# Editing a minibinder against a putative YaeB/AF_0241 methyltransferase

The target is a putative methyltransferase of the YaeB/AF_0241 family, from the Terrabacteria group.

Target sequence: MQLKEIGRINVEGEGMFIQINKEYVKGLQGLEDFSHIDVLWWFDKCDNNESRGVIEVKKPYKKAPEKLGVFSTRSPERPNPIALSIIEITHIDYDNGRIYIAYIDAMNNSSILDIKPYTPSIDRVEKPNVPKWCSHWPSSYEESGDFNWENEFLF

Starting minibinder, 65 residues: SREERRKRLQEEINLHRKAASYFSNVGPMINMMFLLGRAQDLLDDGNFDKVEEKLKSIQQMYKIF

Computed backbone of the complex, before any changes:
Amino acid sequence: MQLKEIGRINVEGEGMFIQINKEYVKGLQGLEDFSHIDVLWWFDKCDNNESRGVIEVKKPYKKAPEKLGVFSTRSPERPNPIALSIIEITHIDYDNGRIYIAYIDAMNNSSILDIKPYTPSIDRVEKPNVPKWCSHWPSSYEESGDFNWENEFLF
Amino acid sequence: SREERRKRLQEEINLHRKAASYFSNVGPMINMMFLLGRAQDLLDDGNFDKVEEKLKSIQQMYKIF
């Protein structure tokens, strides 16, 4: 199984954008009218044998069980250090193959693996169930900014 | 001493945890908190060299301190 880097993130200088590799720029057609995209990017600082060997996470949240499997967390230390971010597009520069975005906290020059349009029909589950230990978390991305996430972690 | 080293490393983890609370975006803050949780586990296990290695990596990722 092989992955192709489709672009790289830029967070320095003239603004925050994804630089799409020349051979994939035509793949941006039709994307501009979506306000949000799902971005899969590579967390390269966790691309090492120690970090990629993590399968279990010791009690990460105050209300969590004593252990969680890594797939029940969003920890970047995992077998494949792929990050998933929901990102707002501000505009697309088709001539230069750039997707300008409101914000992503990836390191500058992080590899982009894939992009999908955010659509409510696929990406939004209206009434999800979650374990009791996280049932008090905000119900939307927009509400998460006002929640005290620091206080949720055990340490 | 080993006790002094443990105390210093605990203080460093606590400072990084505080710095993480100033991120304006939830995603990066959560990622940093998981990495700090790993550093705390290493400290609890007495693996001080690995704690320092992890904190250096976190500082480089987020340009803290």

Every structure and binding outcome described here is a computational prediction, not a measurement.

## Design 1: S57→N

The binder's S57, in helix 3, only grazes the target's K45. In the predictions, S57→N appears to be neutral for binding, so the starting sequence remains the best design so far.

Asparagine makes the same marginal contact, which probably explains why its extra length adds nothing. Elsewhere, binder F34 gains contact with target P76, while binder R17 loses its salt bridge to target E150.

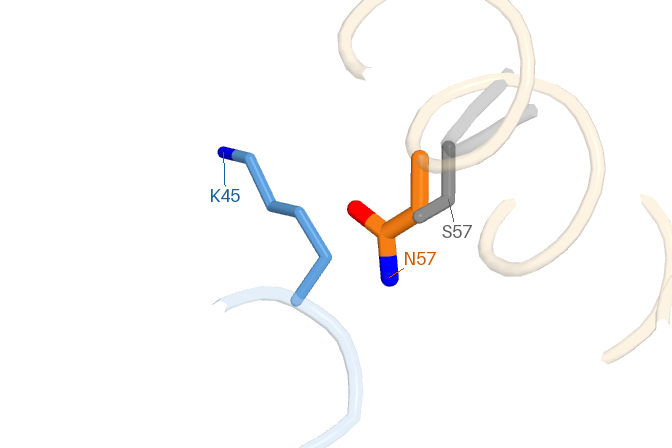
S57→N beside target K45, with the old side chain in gray, the new one in orange and the target in blue. In every panel, a dashed line is a polar contact in that particular model; the text follows the consensus of the predictions, so the two can differ.

## Design 2: S21→R

In the binder's helix 1, S21 rests against the target's E150. Placing S21→R in the best design so far leaves predicted binding about where it was, and serine stays.

Arginine also lies against E150, but forms no salt bridge despite the opposite charges. Binder R17 loses its salt bridge and backbone hydrogen bond to that glutamate, so the two arginines may be competing.

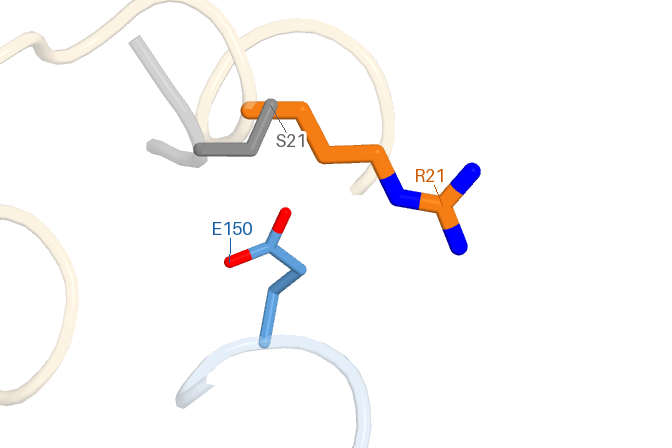
S21→R next to the target's E150.

## Design 3: M29→E

The binder's M29, in helix 2, sits against the target's W149. The modelled result for M29→E is essentially unaltered binding, and the edit is not kept.

This variant yields no reliable bound structure, so there is no telling how a charged glutamate would settle beside the tryptophan ring.

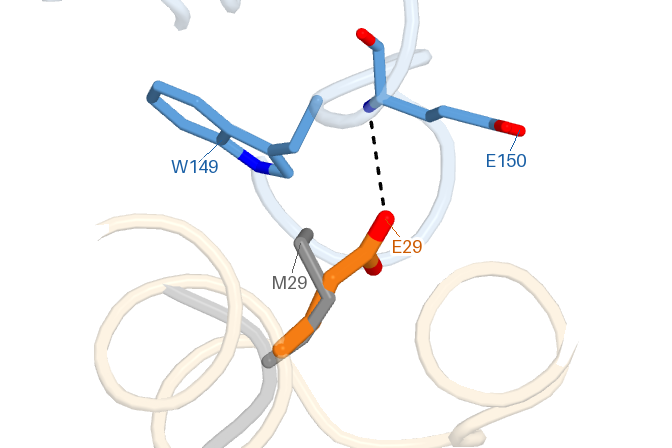
M29→E with target residues W149 and E150.

## Design 4: L36→M

Further along helix 2, binder L36 contacts the target's F155. If you make L36→M, predicted binding stays put, so leucine remains.

Methionine is a more flexible hydrophobic residue of similar size and could plausibly do the same job. The modelled complex is too uncertain to confirm that.

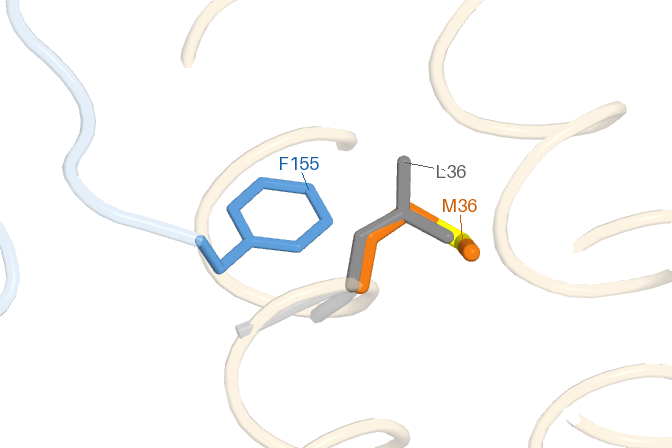
L36→M beside the target's F155.

## Design 5: M33→F

The binder's M33, also in helix 2, touches two target rings, F153 and F155. Predicted binding by the M33→F variant resembles that of the best design so far, and the edit is set aside.

Adding another aromatic ring brings no evident benefit. With the binder's placement uncertain, the contacts cannot say why.

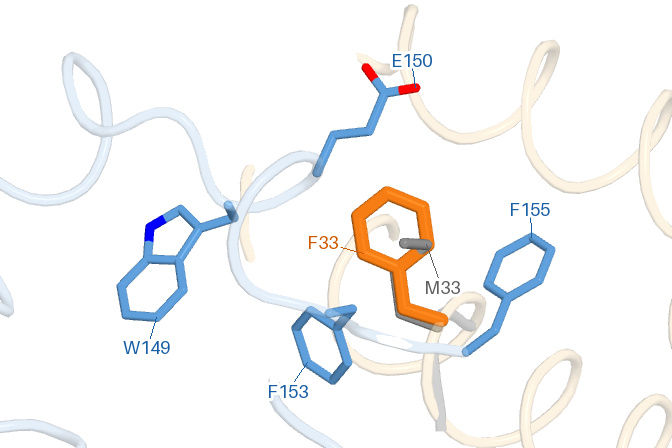
M33→F among target residues W149, E150, F153 and F155.

## Design 6: M33→V

This edit replaces the same methionine, lying against target F153 and F155, with a short, branched valine. By the computation, M33→V seems to make little difference to binding, and methionine stays.

Valine reaches only F153. Nearby, binder V26 moves from target S144 and W149 to Y141, and binder P28 from target Y103 to W149 and F153. This reshuffling may offset the lost contact.

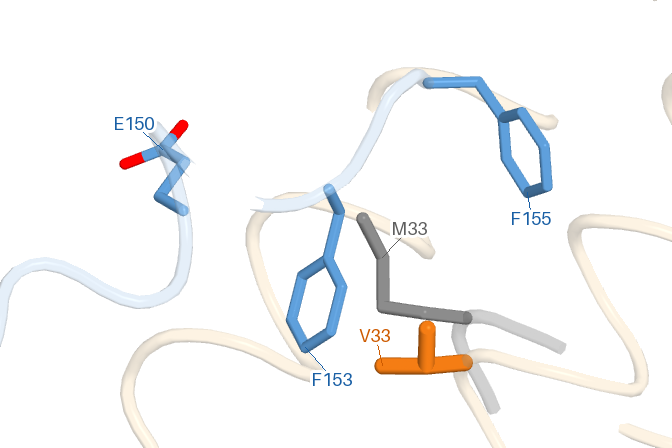
M33→V with the target's E150, F153 and F155.

## Design 7: F23→R

The binder's F23, in the loop after helix 1, brushes the target's D105. Introducing F23→R leaves modelled binding much as it was, so the edit is dropped.

Arginine could in principle pair with the aspartate, but there is no dependable structure to show whether it does.

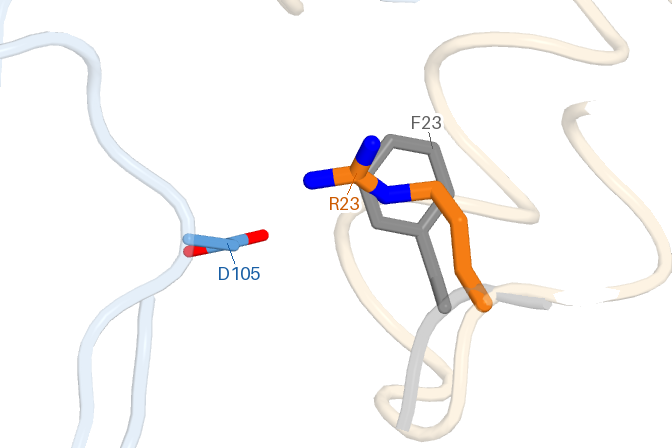
F23→R near the target's D105.

## Design 8: P28→A

Near the start of helix 2, binder P28 leans on the target's Y103 and D105. The prediction for P28→A is improved binding, and this becomes the best design so far.

Alanine keeps only the D105 contact. Binder N25 now touches D105 too, while binder I30 loses target F153. These exchanges do not obviously explain the gain. One possibility is that removing proline's rigid ring lets this turn of the helix settle more comfortably.

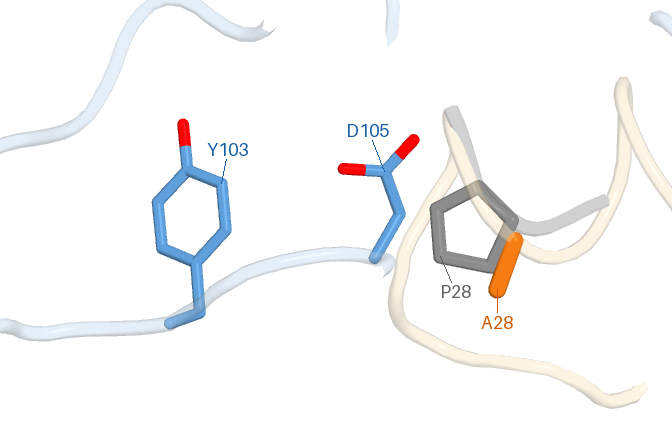
P28→A beside target residues Y103 and D105.

## Design 9: R38→T

In helix 2, binder R38 forms a salt bridge with the target's E50 and lies against its E77. Make R38→T, and computed binding holds level. The best design so far keeps arginine, along with A28.

Threonine touches and hydrogen-bonds to E77, and the binder's K50 takes over the salt bridge to target E50, although binder D41 loses target K58. The replacement polar contacts probably cover for the missing arginine.

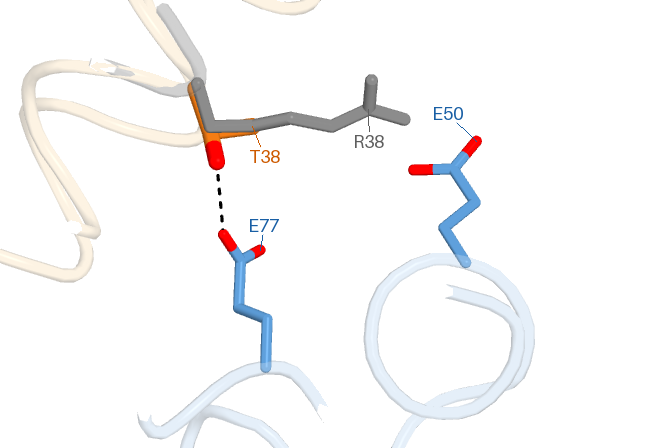
R38→T with the target's E50 and E77.

## Design 10: A28→S

The binder's newly adopted A28 touches the target's D105. The A28→S variant is predicted to bind about as well as the best design so far, so alanine is retained.

Serine only skims D105. Since both small residues fare alike, their advantage over proline more likely comes from the backbone than from a particular side-chain contact.

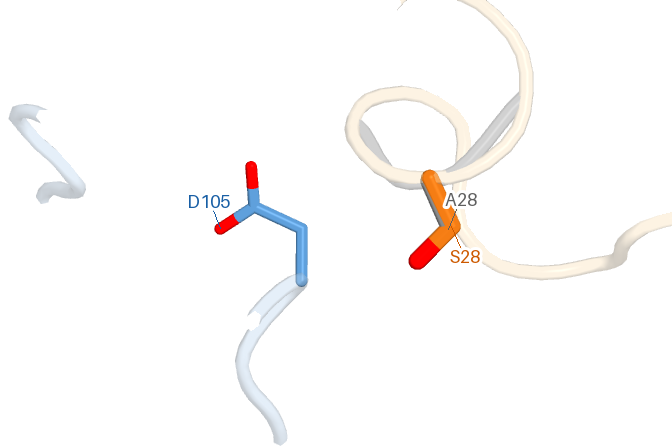
A28→S next to the target's D105.

## Design 11: L35→P

In the middle of helix 2, binder L35 rests on the target's P76 and E77. In the predictions, L35→P appears to boost binding, and it joins A28 in the best design so far.

Proline touches the same two residues. Binder M29 gains target F153, binder I30 gains target R74, and binder K54 hydrogen-bonds to target S51. In exchange, binder R17 loses hydrogen bonds to the target backbone at E150 and F153, and binder N25 leaves target D105. Proline usually disrupts a helix, but here a small bend may improve the fit.

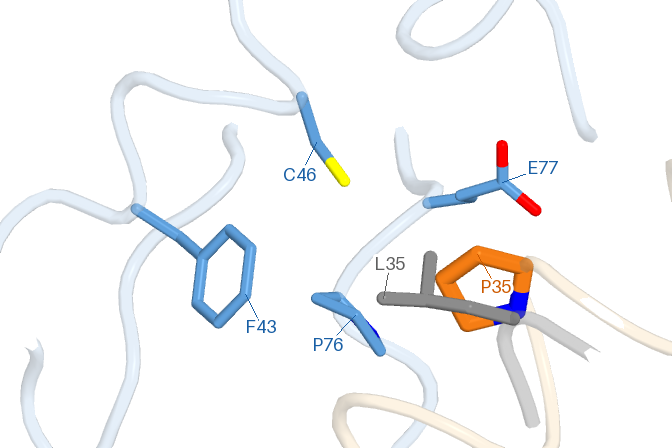
L35→P among target residues F43, C46, P76 and E77.

## Design 12: D41→G

Toward the end of helix 2, binder D41 contacts the target's K58. Placed in the best design so far, D41→G shifts predicted binding unfavorably, and aspartate stays.

Glycine makes no lasting contact, and binder Y62 loses its hold on target D105. New polar contacts from binder N31 and R38 apparently fail to compensate. Removing a negative charge near the lysine may hurt, as may glycine's tendency to loosen helices.

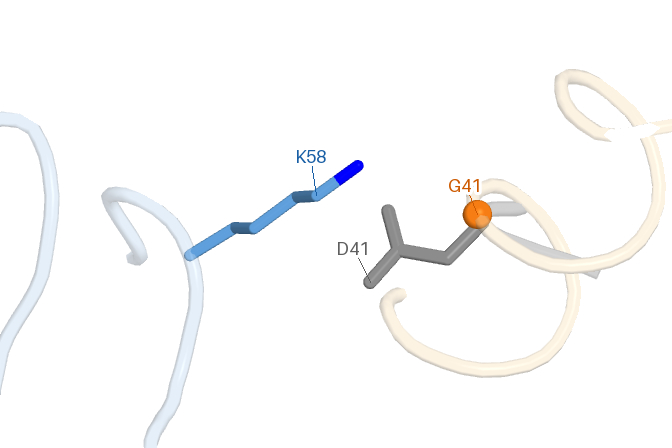
D41→G beside the target's K58.

## Design 13: N31→S

The binder's N31, in helix 2, sits against the target's F43 and hydrogen-bonds to its D105. The modelled result for N31→S is severely impaired binding, so asparagine is kept.

Serine touches target F43 and P76 but lacks the hydrogen bond, probably because it is too short. The binder's M29, I30 and K54 also lose the contacts that arrived with P35, although its R17 and N25 regain some. Asparagine may help hold helix 2 in position.

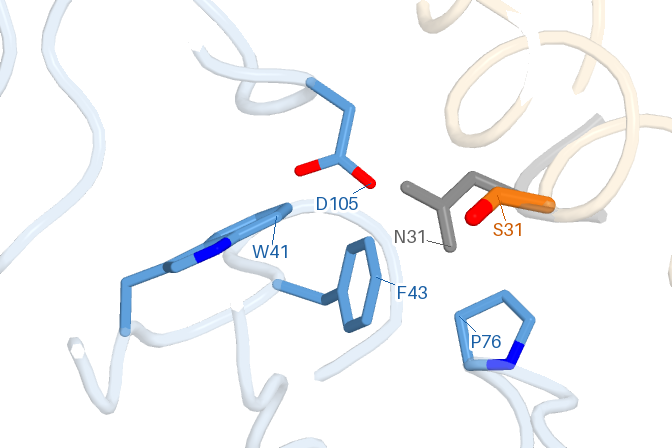
N31→S with target residues W41, F43, P76 and D105.

## Design 14: K50→I

In the best design so far, K50 of helix 3 has no consistent contact with the target. If you make K50→I, predicted binding goes up sharply, and the edit is carried forward with A28 and P35.

Isoleucine settles against the target's E50, perhaps along the nonpolar stem of the glutamate. Further away, binder I13 and Q40 reach target F155 as binder M33 leaves it. A compact hydrophobic residue may seat the helices better than a mobile lysine does.

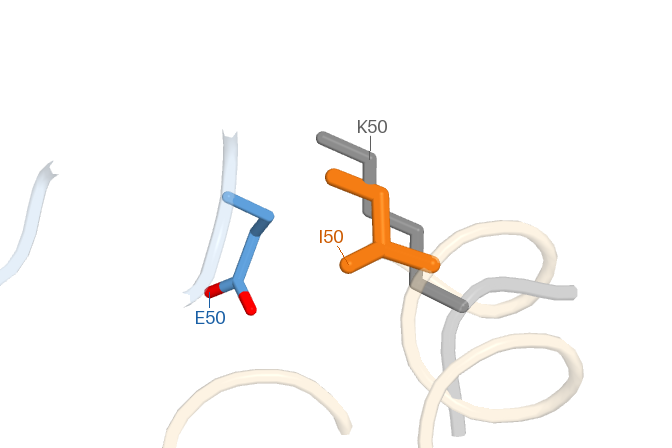
The binder's K50→I next to the target's E50.

## Design 15: S21→D

Back in helix 1, binder S21 still rests against the target's E150. Predicted binding by the S21→D variant trails far behind that of the best design so far, so serine remains.

Aspartate hardly meets E150, and binder Y62 loses target M107, though binder N31 and M33 gain contacts. Repulsion between the two acids is the likely problem. Size alone is a poor explanation, since the much larger arginine is tolerated in design 2.

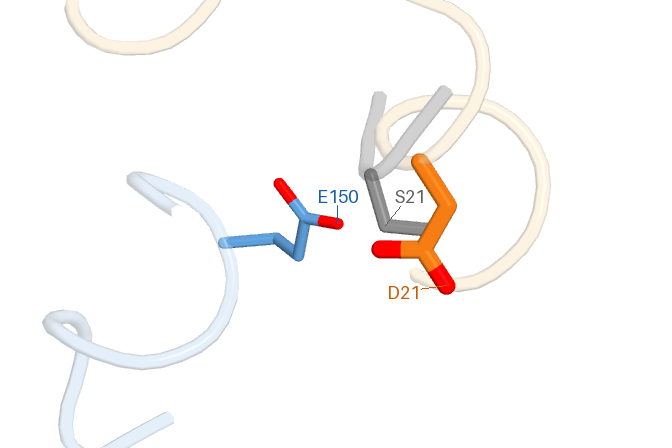
S21→D beside the target's E150.

## Design 16: I50→Y

This edit puts a tyrosine where binder I50 meets the target's E50. By the computation, I50→Y appears to compromise binding badly, and isoleucine stays.

Tyrosine finds no stable contact with the target. Binder M29 and I30 lose target F153 and R74, respectively, although binder N31 gains a hydrogen bond to target D105. Neither the long lysine nor the broad ring matches isoleucine, which suggests that shape matters here as well as hydrophobicity.

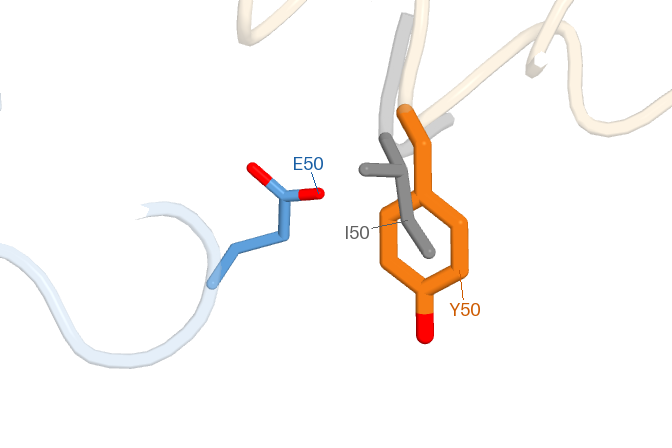
The binder's I50→Y with the target's E50.

## Design 17: I13→L

The binder's I13, in helix 1, lies against the target's F155. Introducing I13→L into the best design so far weakens predicted binding, and the edit is not kept.

Leucine still touches F155, but the interface shifts. Binder N25 and G27 gain hydrogen bonds around target Y103, while binder S21, M29 and I30 lose target E150, F153 and R74, respectively. The two side chains are the same size, so their different branching may alter how the binder sits.

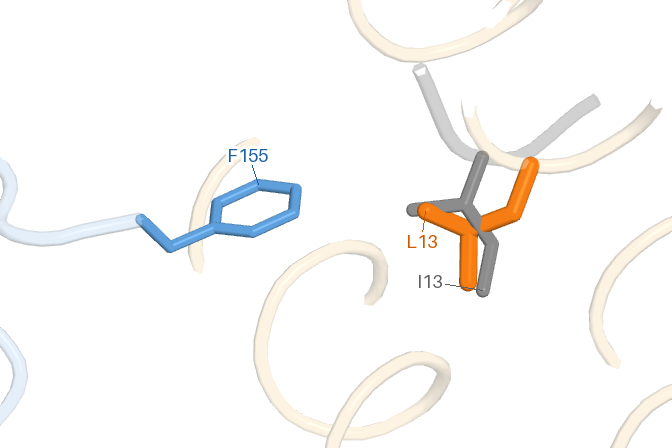
I13→L next to the target's F155.

## Design 18: I13→Y

Here the same binder isoleucine, in contact with target F155, becomes aromatic. The prediction for I13→Y is greatly impaired binding, so isoleucine is retained.

Tyrosine only grazes F155, and binder L36 and Q40 lose that ring, although binder M33 regains it. Tyrosine is probably too bulky for this cluster. Together with the milder loss for leucine, that points to a close fit around isoleucine.

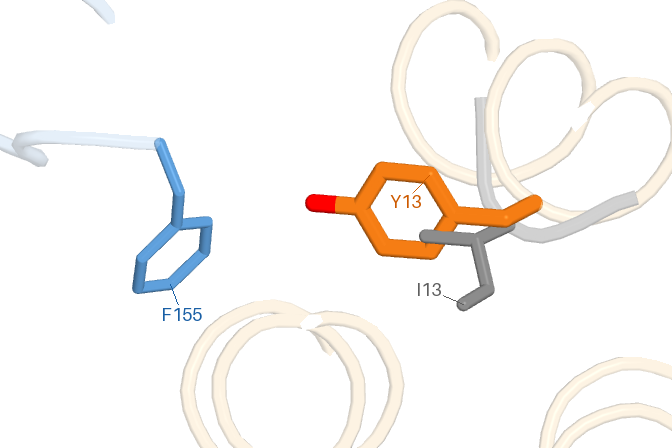
I13→Y beside the target's F155.

## P28→A, L35→P and K50→I together

The best design overall is design 14. It carries these three edits and is predicted to bind far better than the starting minibinder, with a confidently modelled interface.

Final sequence: SREERRKRLQEEINLHRKAASYFSNVGAMINMMFPLGRAQDLLDDGNFDIVEEKLKSIQQMYKIF

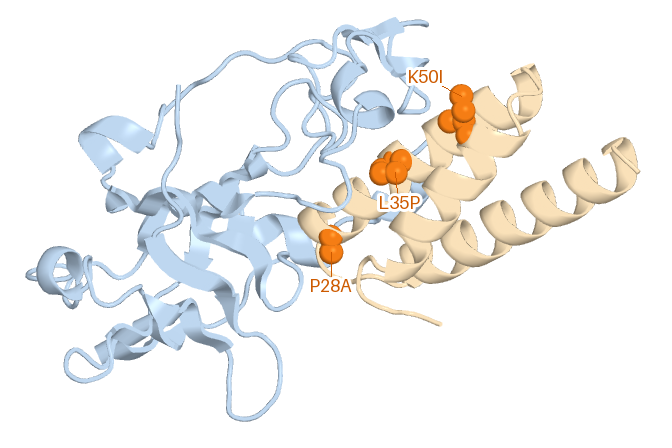
The whole final complex, with the target in pale blue, the binder in pale orange and the side chains changed from the start as orange spheres.

## What this target wants from a binder

The predictions favor a largely hydrophobic face on helix 2. Binder F34 nestles among the target's V57, P60, Y61, T73, S75 and F153. Binder V26, M29, M33 and L36, joined by I13 from helix 1, cover the target's aromatic W149, F153 and F155. Binder M61 and Y62 add a patch around target M107.

Polar contacts surround this core. Binder R17 pairs with target E150, and binder R38 and K54 engage the acidic patch at target E50 and E77, though threonine is tolerated at 38 when binder K50 is present. The models prefer asparagine to serine at binder position 31, near target F43 and D105, and aspartate to glycine at 41, beside target K58.

For shape, the predictions favor a binder with a small residue at 28, proline at 35 and isoleucine at both 13 and 50. They argue against proline at 28, tyrosine at 13 or 50, even the conservative leucine at 13, and an aspartate at 21, where it would face the target's E150.